# Designing a nanobody against a BON domain protein

A tryptophan on a β-strand is the landmark of this binding site, offering a broad, flat ring for a binder's side chains to rest against. Around it lie glutamates, histidines and a few other hydrophobic residues. The target is a BON domain-containing protein from Planctomycetaceae, and the binder is a nanobody (VHH). All structures and binding effects described here are computed, not measured.

Target sequence: MKLQNKPRIPLHSHSDLQLTSQIRRRLQSTGYAGLTSIWIEVHSGEVFLEGTVDSYFLKQMAQVRVLAMSDVRKVYNTIIVSSPGPCPK

Starting nanobody: QVQLVESGGGLVQAGGSLRLSCAASGITSSIYRYGWYRQAPGKERELVAGINVIDGEIYYADSVKGRFTISRDNAKNTVYLQMNSLKPEDTAVYYCAAKSYSDFLRLYWGQGTQVTVSS

Modelled complex:
């Protein structure tokens, strides 16, 4: 079904879609189930992470793993911690 | 800009169902993502379900998988959240949110609709 008033400016390039898939695979490969339920968005190398995890460790793990990728310019991490443990600085 | 109006909230017994609606107006042609969020008293607002309207990708929080369904009427700029098998822990204010690619650092929020699930 076509969208009404399709965007005139491309929202997602092929590289953004490919990077989204790569990020999802990277987070899944950690083996932490909590990281498989993260919403991922990419816009020109800027990455947005959302969702809920059980610990600050998982929130930080998501950020560190994604920032390590060469095509990632910035990470906006708004993941919520529902059962917080010790919060490292 | 974008305005969002939620409807469909209310009081329902555990095990019941509700269908929330979110109608978008304003400059809606650049909206690429809708999300349903909820906030219970004393808790942070959490993403419950999301839909990317460009590629159709859908997200659900683990706490609602198999019970909640997000859908969109492509012609009407309206997003729905079908909530089945409701539990008392689903009690919250539910917010619709959207992102526009003209302002992708900003979430546009509705006013919220209360859902109360009694045991």
């Amino acid at each position: 079904m076509k969208l009404q008033n399709k965007p005139r400016i491309p929202l997602h390039s092929h590289s953004d879609l490919q990077l989204t898939s790569q990020i999802r695979r990277r987070l899944q490969s950690t083996g932490y189930a909590g990281l498989t339920s993260i919403w991922i968005e990419v816009h020109s190398g800027e990455v947005f992470l959302e969702g809920t995890v059980d610990s600050y460790f998982l929130k930080q793990m998501a950020q560190v793993r994604v920032l390590a990728m060469s095509d990632v310019r910035k990470v906006y991490n708004t993941i919520i911690v529902s059962s917080p443990g010790p919060c490292p600085k | 800009q974008v305005q969002l109006v939620e409807s469909g909230g209310g009081l329902v017994q555990a095990g019941g169902s509700l269908r929330l609606s979110c109608a978008a107006s304003g400059i809606t042609s650049s909206i690429y993502r809708y999300g349903w969020y909820r906030q219970a008293p004393g808790k942070e607002r959490e993403l419950v379900a999301g839909i990317n309207v460009i590629d159709g990708e859908i997200y659900y929080a683990d706490s609602v998988k198999g019970r909640f369904t997000i859908s969109r009427d492509n012609a009407k700029n309206t997003v729905y959240l079908q909530m089945n098998s409701l539990k008392p822990e689903d009690t919250a204010v539910y917010y619709c949110a959207a992102k526009s690619y003209s302002d992708f650092l900003r979430l546009y929020w509705g006013q919220g609709t209360q859902v109360t699930v009694s045991s």

Residues are numbered sequentially along each chain, not by an antibody scheme. At the start, the nanobody surrounds the target's Trp39 with Arg33, Leu47, Asn52 and Tyr59, and it meets the site with its framework as well as its three binding loops, CDR1, CDR2 and CDR3. Each round makes substitutions in the best design so far, called the parent, and is judged against it.

Round 1. I54P replaces a CDR2 isoleucine that lies against the target's Leu11 and His12. The variant is predicted to bind about equally well, so the parent stays. Proline keeps the Leu11 contact but loses His12. Elsewhere, the binder's Asn52 leaves Trp39, and its Arg33 trades a salt bridge with the target's Glu50 for contact with Glu41 and a hydrogen bond to the Ile40 backbone. These gains and losses may roughly cancel.

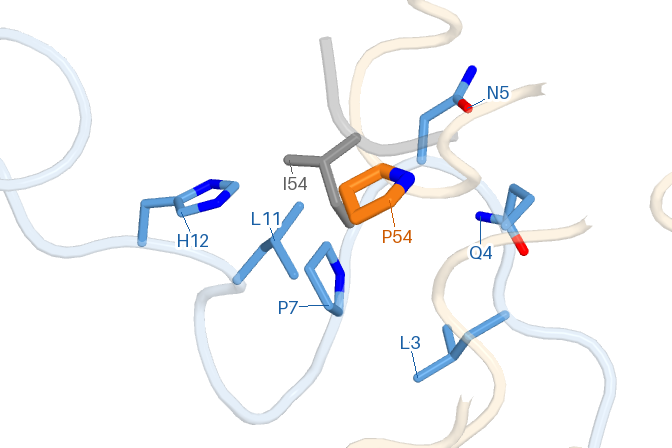
I54P, with the old side chain in gray, the new one in orange and target residues, including Leu11 and His12, in blue. Only one of the repeated predictions is pictured each time, with dashes for its possible hydrogen bonds; the text follows the consensus of the predictions, so the two can differ.

Round 2. Y59A changes a CDR2 tyrosine that rests on the target's Ser37, Ile38 and Trp39 and hydrogen-bonds to the Ser37 backbone. The substitution renders the nanobody a far weaker binder in the prediction, and it is dropped. The variant has no reliable placement on the target, so there are no new contacts to inspect. Alanine's methyl group is probably too small to cover the surface that the ring did.

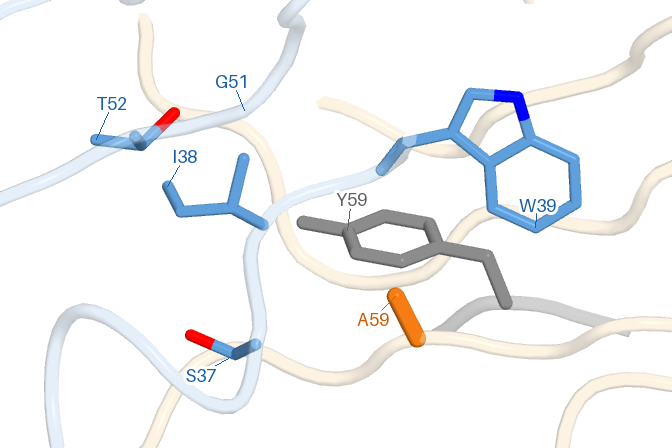
Y59A beside the target's Ser37, Ile38 and Trp39.

Round 3. G50A and I58N alter two CDR2 residues that only graze the target's Trp39. Taken as a pair, they are expected to bind far less tightly than the parent, which is kept. No dependable bound structure emerges. A methyl group may crowd the space that glycine left free, or asparagine may support the loop less well than isoleucine, but the two effects cannot be separated.

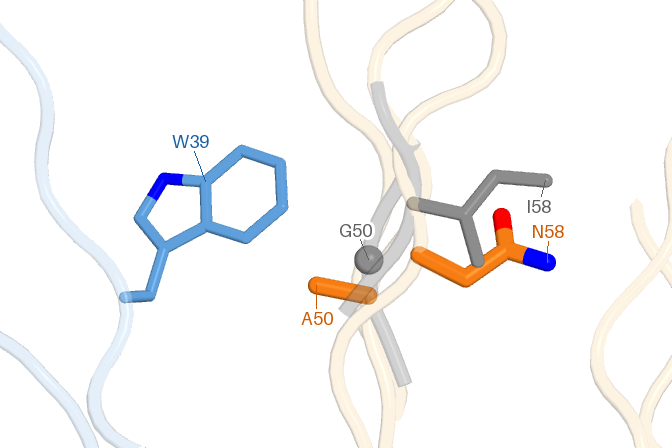
G50A and I58N near the target's Trp39.

Round 4. K99H and Y101K fall in CDR3, where Lys99 forms a salt bridge with the target's Glu41 and Tyr101 leans on its Leu11. If we introduce both, predicted binding is far looser, so neither is retained. How the variant would sit is uncertain. Histidine is shorter than lysine and mostly uncharged at neutral pH, while a charged lysine is a poor partner for leucine, so either substitution could be responsible.

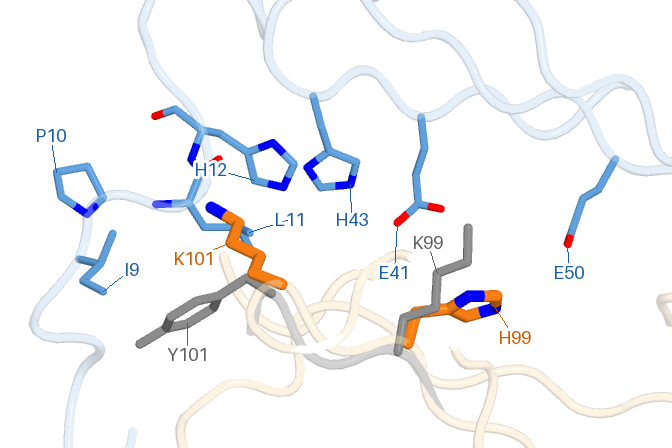
K99H and Y101K laid onto the parent's pose, with target residues including Leu11 and Glu41.

Round 5. V53Y and D55L change CDR2, where Val53 has no consistent contact and Asp55 just brushes the target's Leu17. A note on this pair: computed binding goes down, and the parent stands. The variant cannot be placed with confidence, and the old contacts are too sparse to explain the loss. The added bulk may disturb the loop's shape.

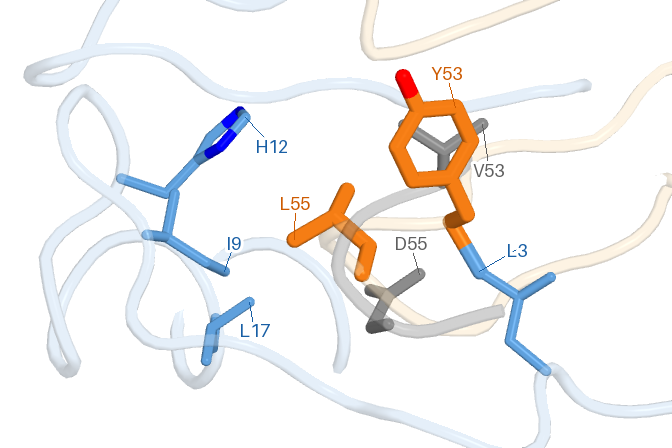
V53Y and D55L with the target's Ile9, His12 and Leu17.

Round 6. R33K and K99E involve two salt bridges. Arg33, in CDR1, lies on the target's Trp39 and pairs with its Glu50, while Lys99 pairs with its Glu41. The variant binds far worse, according to the prediction, and is set aside without a trustworthy pose. Glutamate at position 99 would face a like charge, and lysine at 33 lacks arginine's flat guanidinium group, which stacks well on aromatic rings. Either or both may matter.

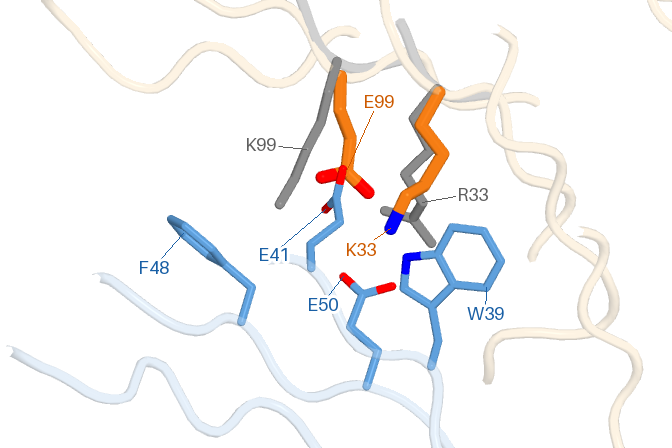
R33K and K99E laid onto the parent's pose, with the target's Trp39, Glu41, Phe48 and Glu50.

Round 7. R33M and E57R replace that same arginine, with its Trp39 and Glu50 contacts, and a CDR2 glutamate that forms a salt bridge with the target's Arg24. Together they render the nanobody far less potent in modelled binding, and the parent is unchanged. No clear binding arrangement appears. Methionine cannot supply the charge that Glu50 paired with, and arginine at 57 might repel Arg24, leaving two plausible causes.

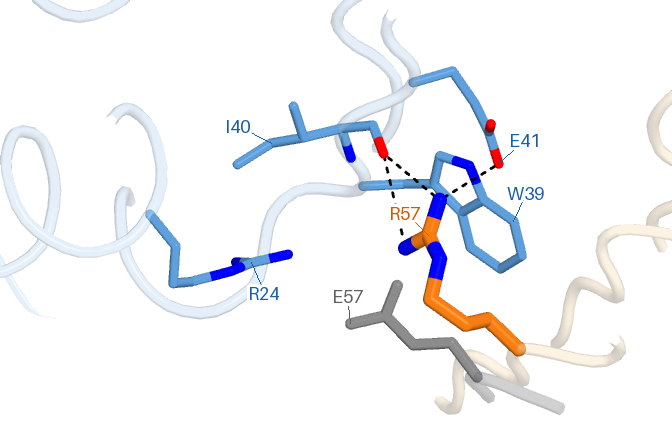
E57R with the target's Arg24, Trp39, Ile40 and Glu41.

Round 8. R33S changes only the arginine that spans the target's Trp39 and Glu50. Taken alone, it is predicted to make binding far less tight, and it is discarded. Although the variant's contacts cannot be established, a single substitution does show that position 33 matters in its own right. Serine probably lacks both the reach to cover the tryptophan and the charge to hold the glutamate.

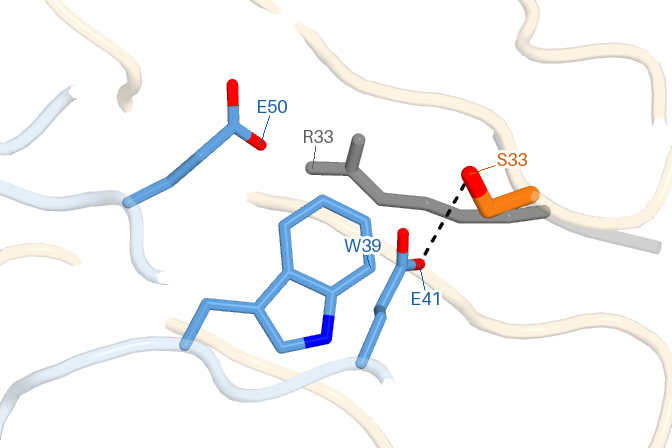
R33S beside the target's Trp39, Glu41 and Glu50.

Round 9. G50P and Y59K replace the glycine that skims the target's Trp39 and the tyrosine that covers its Ser37, Ile38 and Trp39. If we introduce them, we can expect looser binding, so the parent carries on. The bound geometry is unresolved. Proline restricts the backbone where glycine allowed freedom, and lysine offers no aromatic face. The contacts do not explain why the loss is smaller than with Y59A alone.

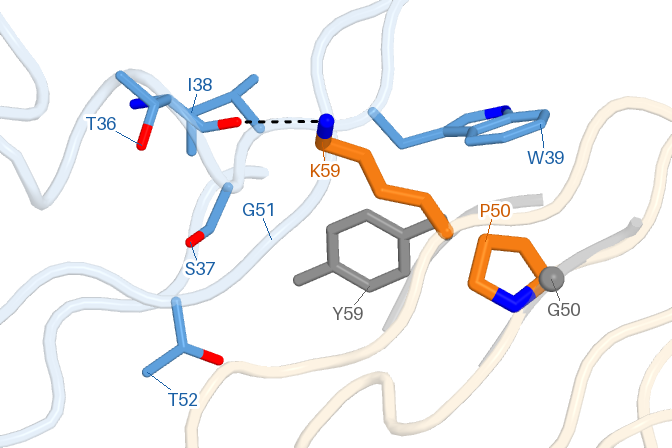
G50P and Y59K with target residues including Ser37, Ile38 and Trp39.

Round 10. F104Y adds a hydroxyl group to a CDR3 ring that sits against the target's His43 and Phe48. A note on F104Y: predicted binding goes up, and this variant becomes the parent. Tyr104 keeps both ring contacts and gains a hydrogen bond to the target's Glu46. The likely advantage is that the hydroxyl reaches a nearby carboxylate without giving up any existing packing.

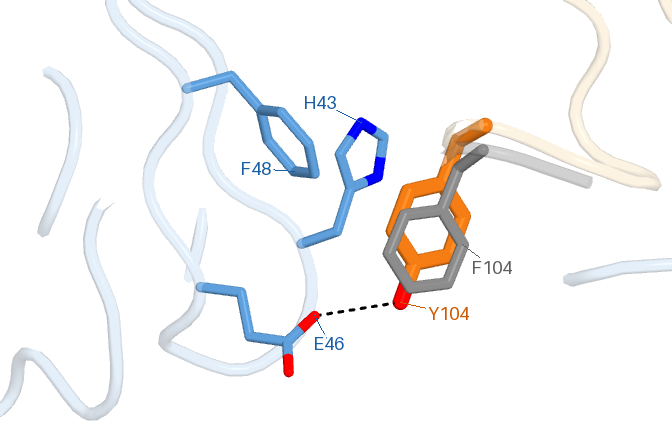
F104Y with the target's His43, Glu46 and Phe48.

Round 11. Y32G and L105D affect CDR1 and CDR3. Tyr32 touches and hydrogen-bonds to the target's Glu41 and His43, while Leu105 nestles against its Phe48 and Tyr76. The variant is computed to bind far worse and is not carried forward. It settles into no convincing pose. Glycine removes a whole side chain, and aspartate brings a charge to an aromatic patch, so either could account for the loss.

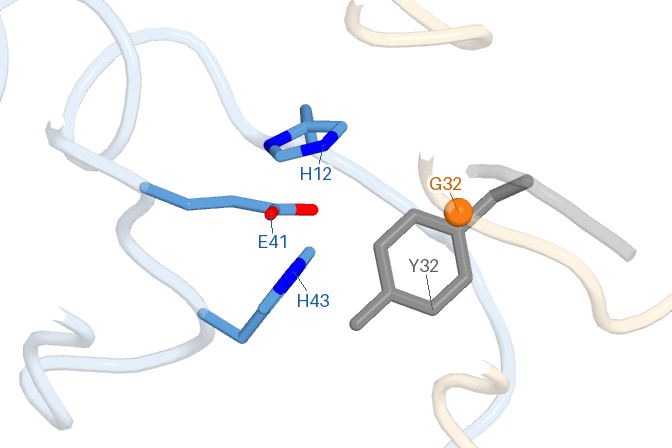
Y32G beside the target's His12, Glu41 and His43.

Round 12. Y59I puts a branched aliphatic side chain in place of the tyrosine, which in this parent rests on the target's Ile38 and Trp39. It renders predicted binding far weaker, so tyrosine stays. With no reliable structure to read, we can only infer that hydrophobicity is not enough here and that the ring's length and flatness count.

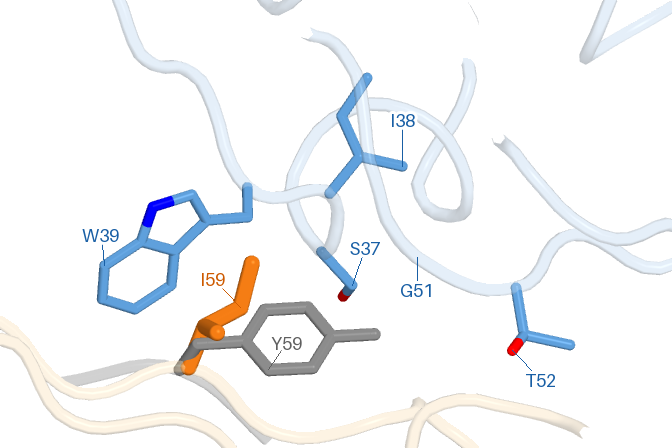
Y59I near the target's Ser37, Ile38 and Trp39.

Round 13. Y59P exchanges the same tyrosine, still against the target's Ile38 and Trp39, for proline. Taken alone, the variant is expected to bind far less tightly than the parent, and it is dropped. Its position on the target is again uncertain. Proline may distort the strand, but the simplest reading of alanine, lysine, isoleucine and proline together is that none replaces tyrosine's large aromatic side chain.

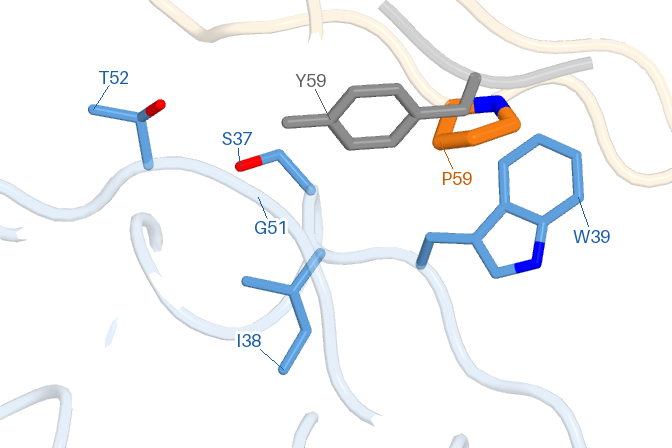
Y59P with the target's Ser37, Ile38 and Trp39.

Round 14. I51V shortens a CDR2 residue that grazes the target's Trp39, and L107F enlarges a CDR3 residue with no steady contact. If we introduce both, the prediction is tighter binding, and they join F104Y in the new parent. Val51 still only grazes Trp39, and Phe107 makes a faint contact with the target's Glu50. These contacts do not explain the gain, and neither substitution can be credited separately.

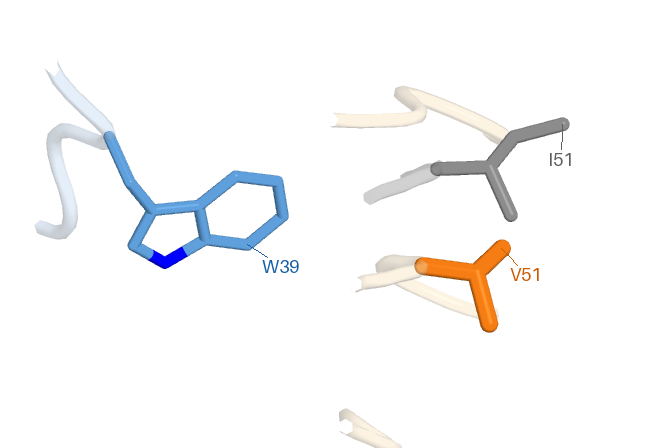
I51V near the target's Trp39.

Round 15. D55T replaces the CDR2 aspartate that brushes the target's Leu17. A note on D55T: modelled binding goes up, and the substitution is carried into the parent. Thr55 sits against the target's His12, and the binder's Tyr101 picks up a contact with Leu11. A small, uncharged side chain may fit this target loop better. Leucine also removed the charge in round 5, but it is larger and came with V53Y, so that comparison is not clean.

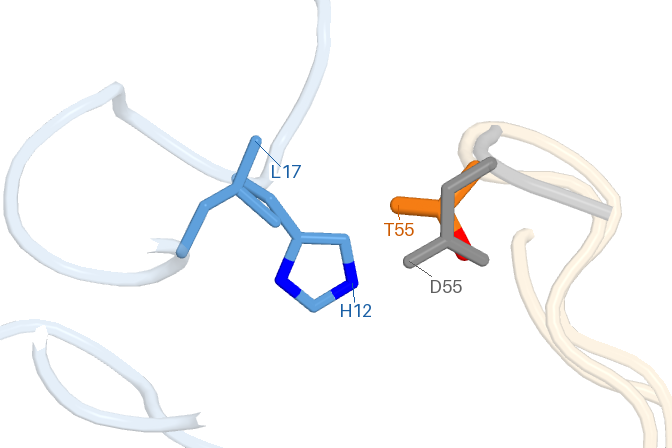
D55T with the target's His12 and Leu17.

Round 16. Y32F removes the hydroxyl from a tyrosine that now touches the target's Leu11, Glu41 and His43 and hydrogen-bonds to the latter two. The variant is predicted to bind worse, so Tyr32 remains. Phenylalanine still lies against Glu41 and His43, but the hydrogen bonds and the Leu11 contact are gone. The hydroxyl therefore seems to contribute something that the ring alone cannot.

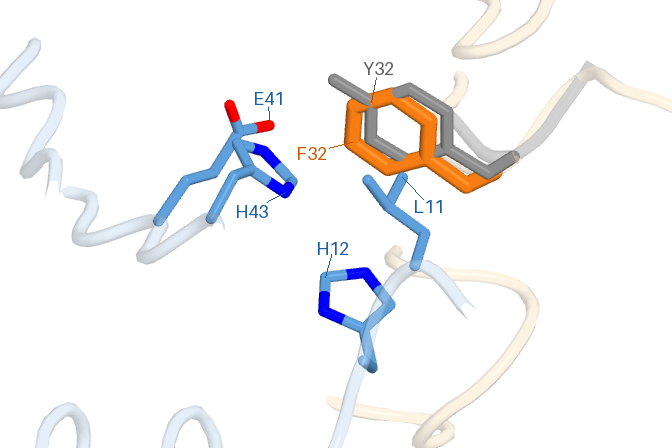
Y32F with the target's Leu11, His12, Glu41 and His43.

Round 17. Y104F restores the original phenylalanine where tyrosine meets the target's His43 and Phe48 and hydrogen-bonds to its Glu46. This renders the nanobody less potent in computed binding, and the parent is kept. The ring contacts survive, but the hydrogen bond does not. The result mirrors round 10 in a different background, strengthening the inference that this bond is useful.

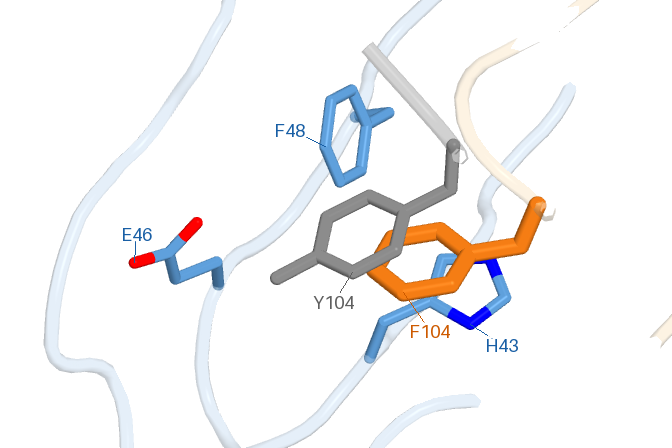
Y104F with the target's His43, Glu46 and Phe48.

The best design is the parent from round 15, carrying I51V, D55T, F104Y and L107F. It is predicted to bind far better than the starting nanobody, though confidence in its modelled interface is only moderate.

Final nanobody: QVQLVESGGGLVQAGGSLRLSCAASGITSSIYRYGWYRQAPGKERELVAGVNVITGEIYYADSVKGRFTISRDNAKNTVYLQMNSLKPEDTAVYYCAAKSYSDYLRFYWGQGTQVTVSS

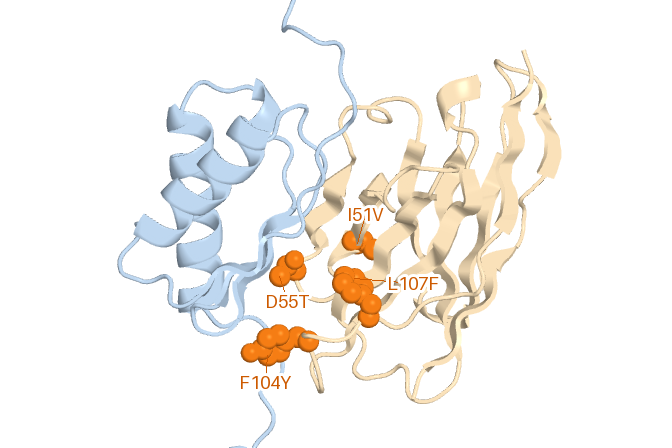
The whole final complex, with the target in pale blue, the binder in pale orange and the side chains that differ from the start as orange spheres.

For this target, the predictions favor a binder that covers Trp39 with broad, flat side chains. Arginine at binder position 33 and tyrosine at 59 have the clearest support, since replacing either alone causes a large predicted loss. The target's glutamates call for positive charges and hydroxyl groups. In the final design, Arg33 pairs with Glu41 and Glu50, Lys99 pairs with Glu41, Tyr32 bonds to Glu41 and His43, and Tyr104 bonds to the target's Glu46. At both 32 and 104, tyrosine is favored over phenylalanine.

Around this core, the predictions favor threonine at 55 against the target's His12, while position 54 tolerates proline. The binder's Tyr101 covers Ile9 and Leu11, and its Leu105 covers Phe48 and Tyr76. Both suggest a need for hydrophobic surface, although, like Lys99, they were changed only in pairs. Val51 and Phe107 are likewise supported only together. Framework contacts, such as Tyr37 with the target's Glu50 and Leu47 with its Trp39, remain untested.

The substitutions to avoid, on this computed evidence, are those that shrink Arg33, remove the ring at 59 or strip the hydroxyl from 32 or 104. With less certainty, the same goes for replacing the binder's Gly50 and for placing a negative charge opposite the target's Glu41 or its aromatic patch at Phe48 and Tyr76.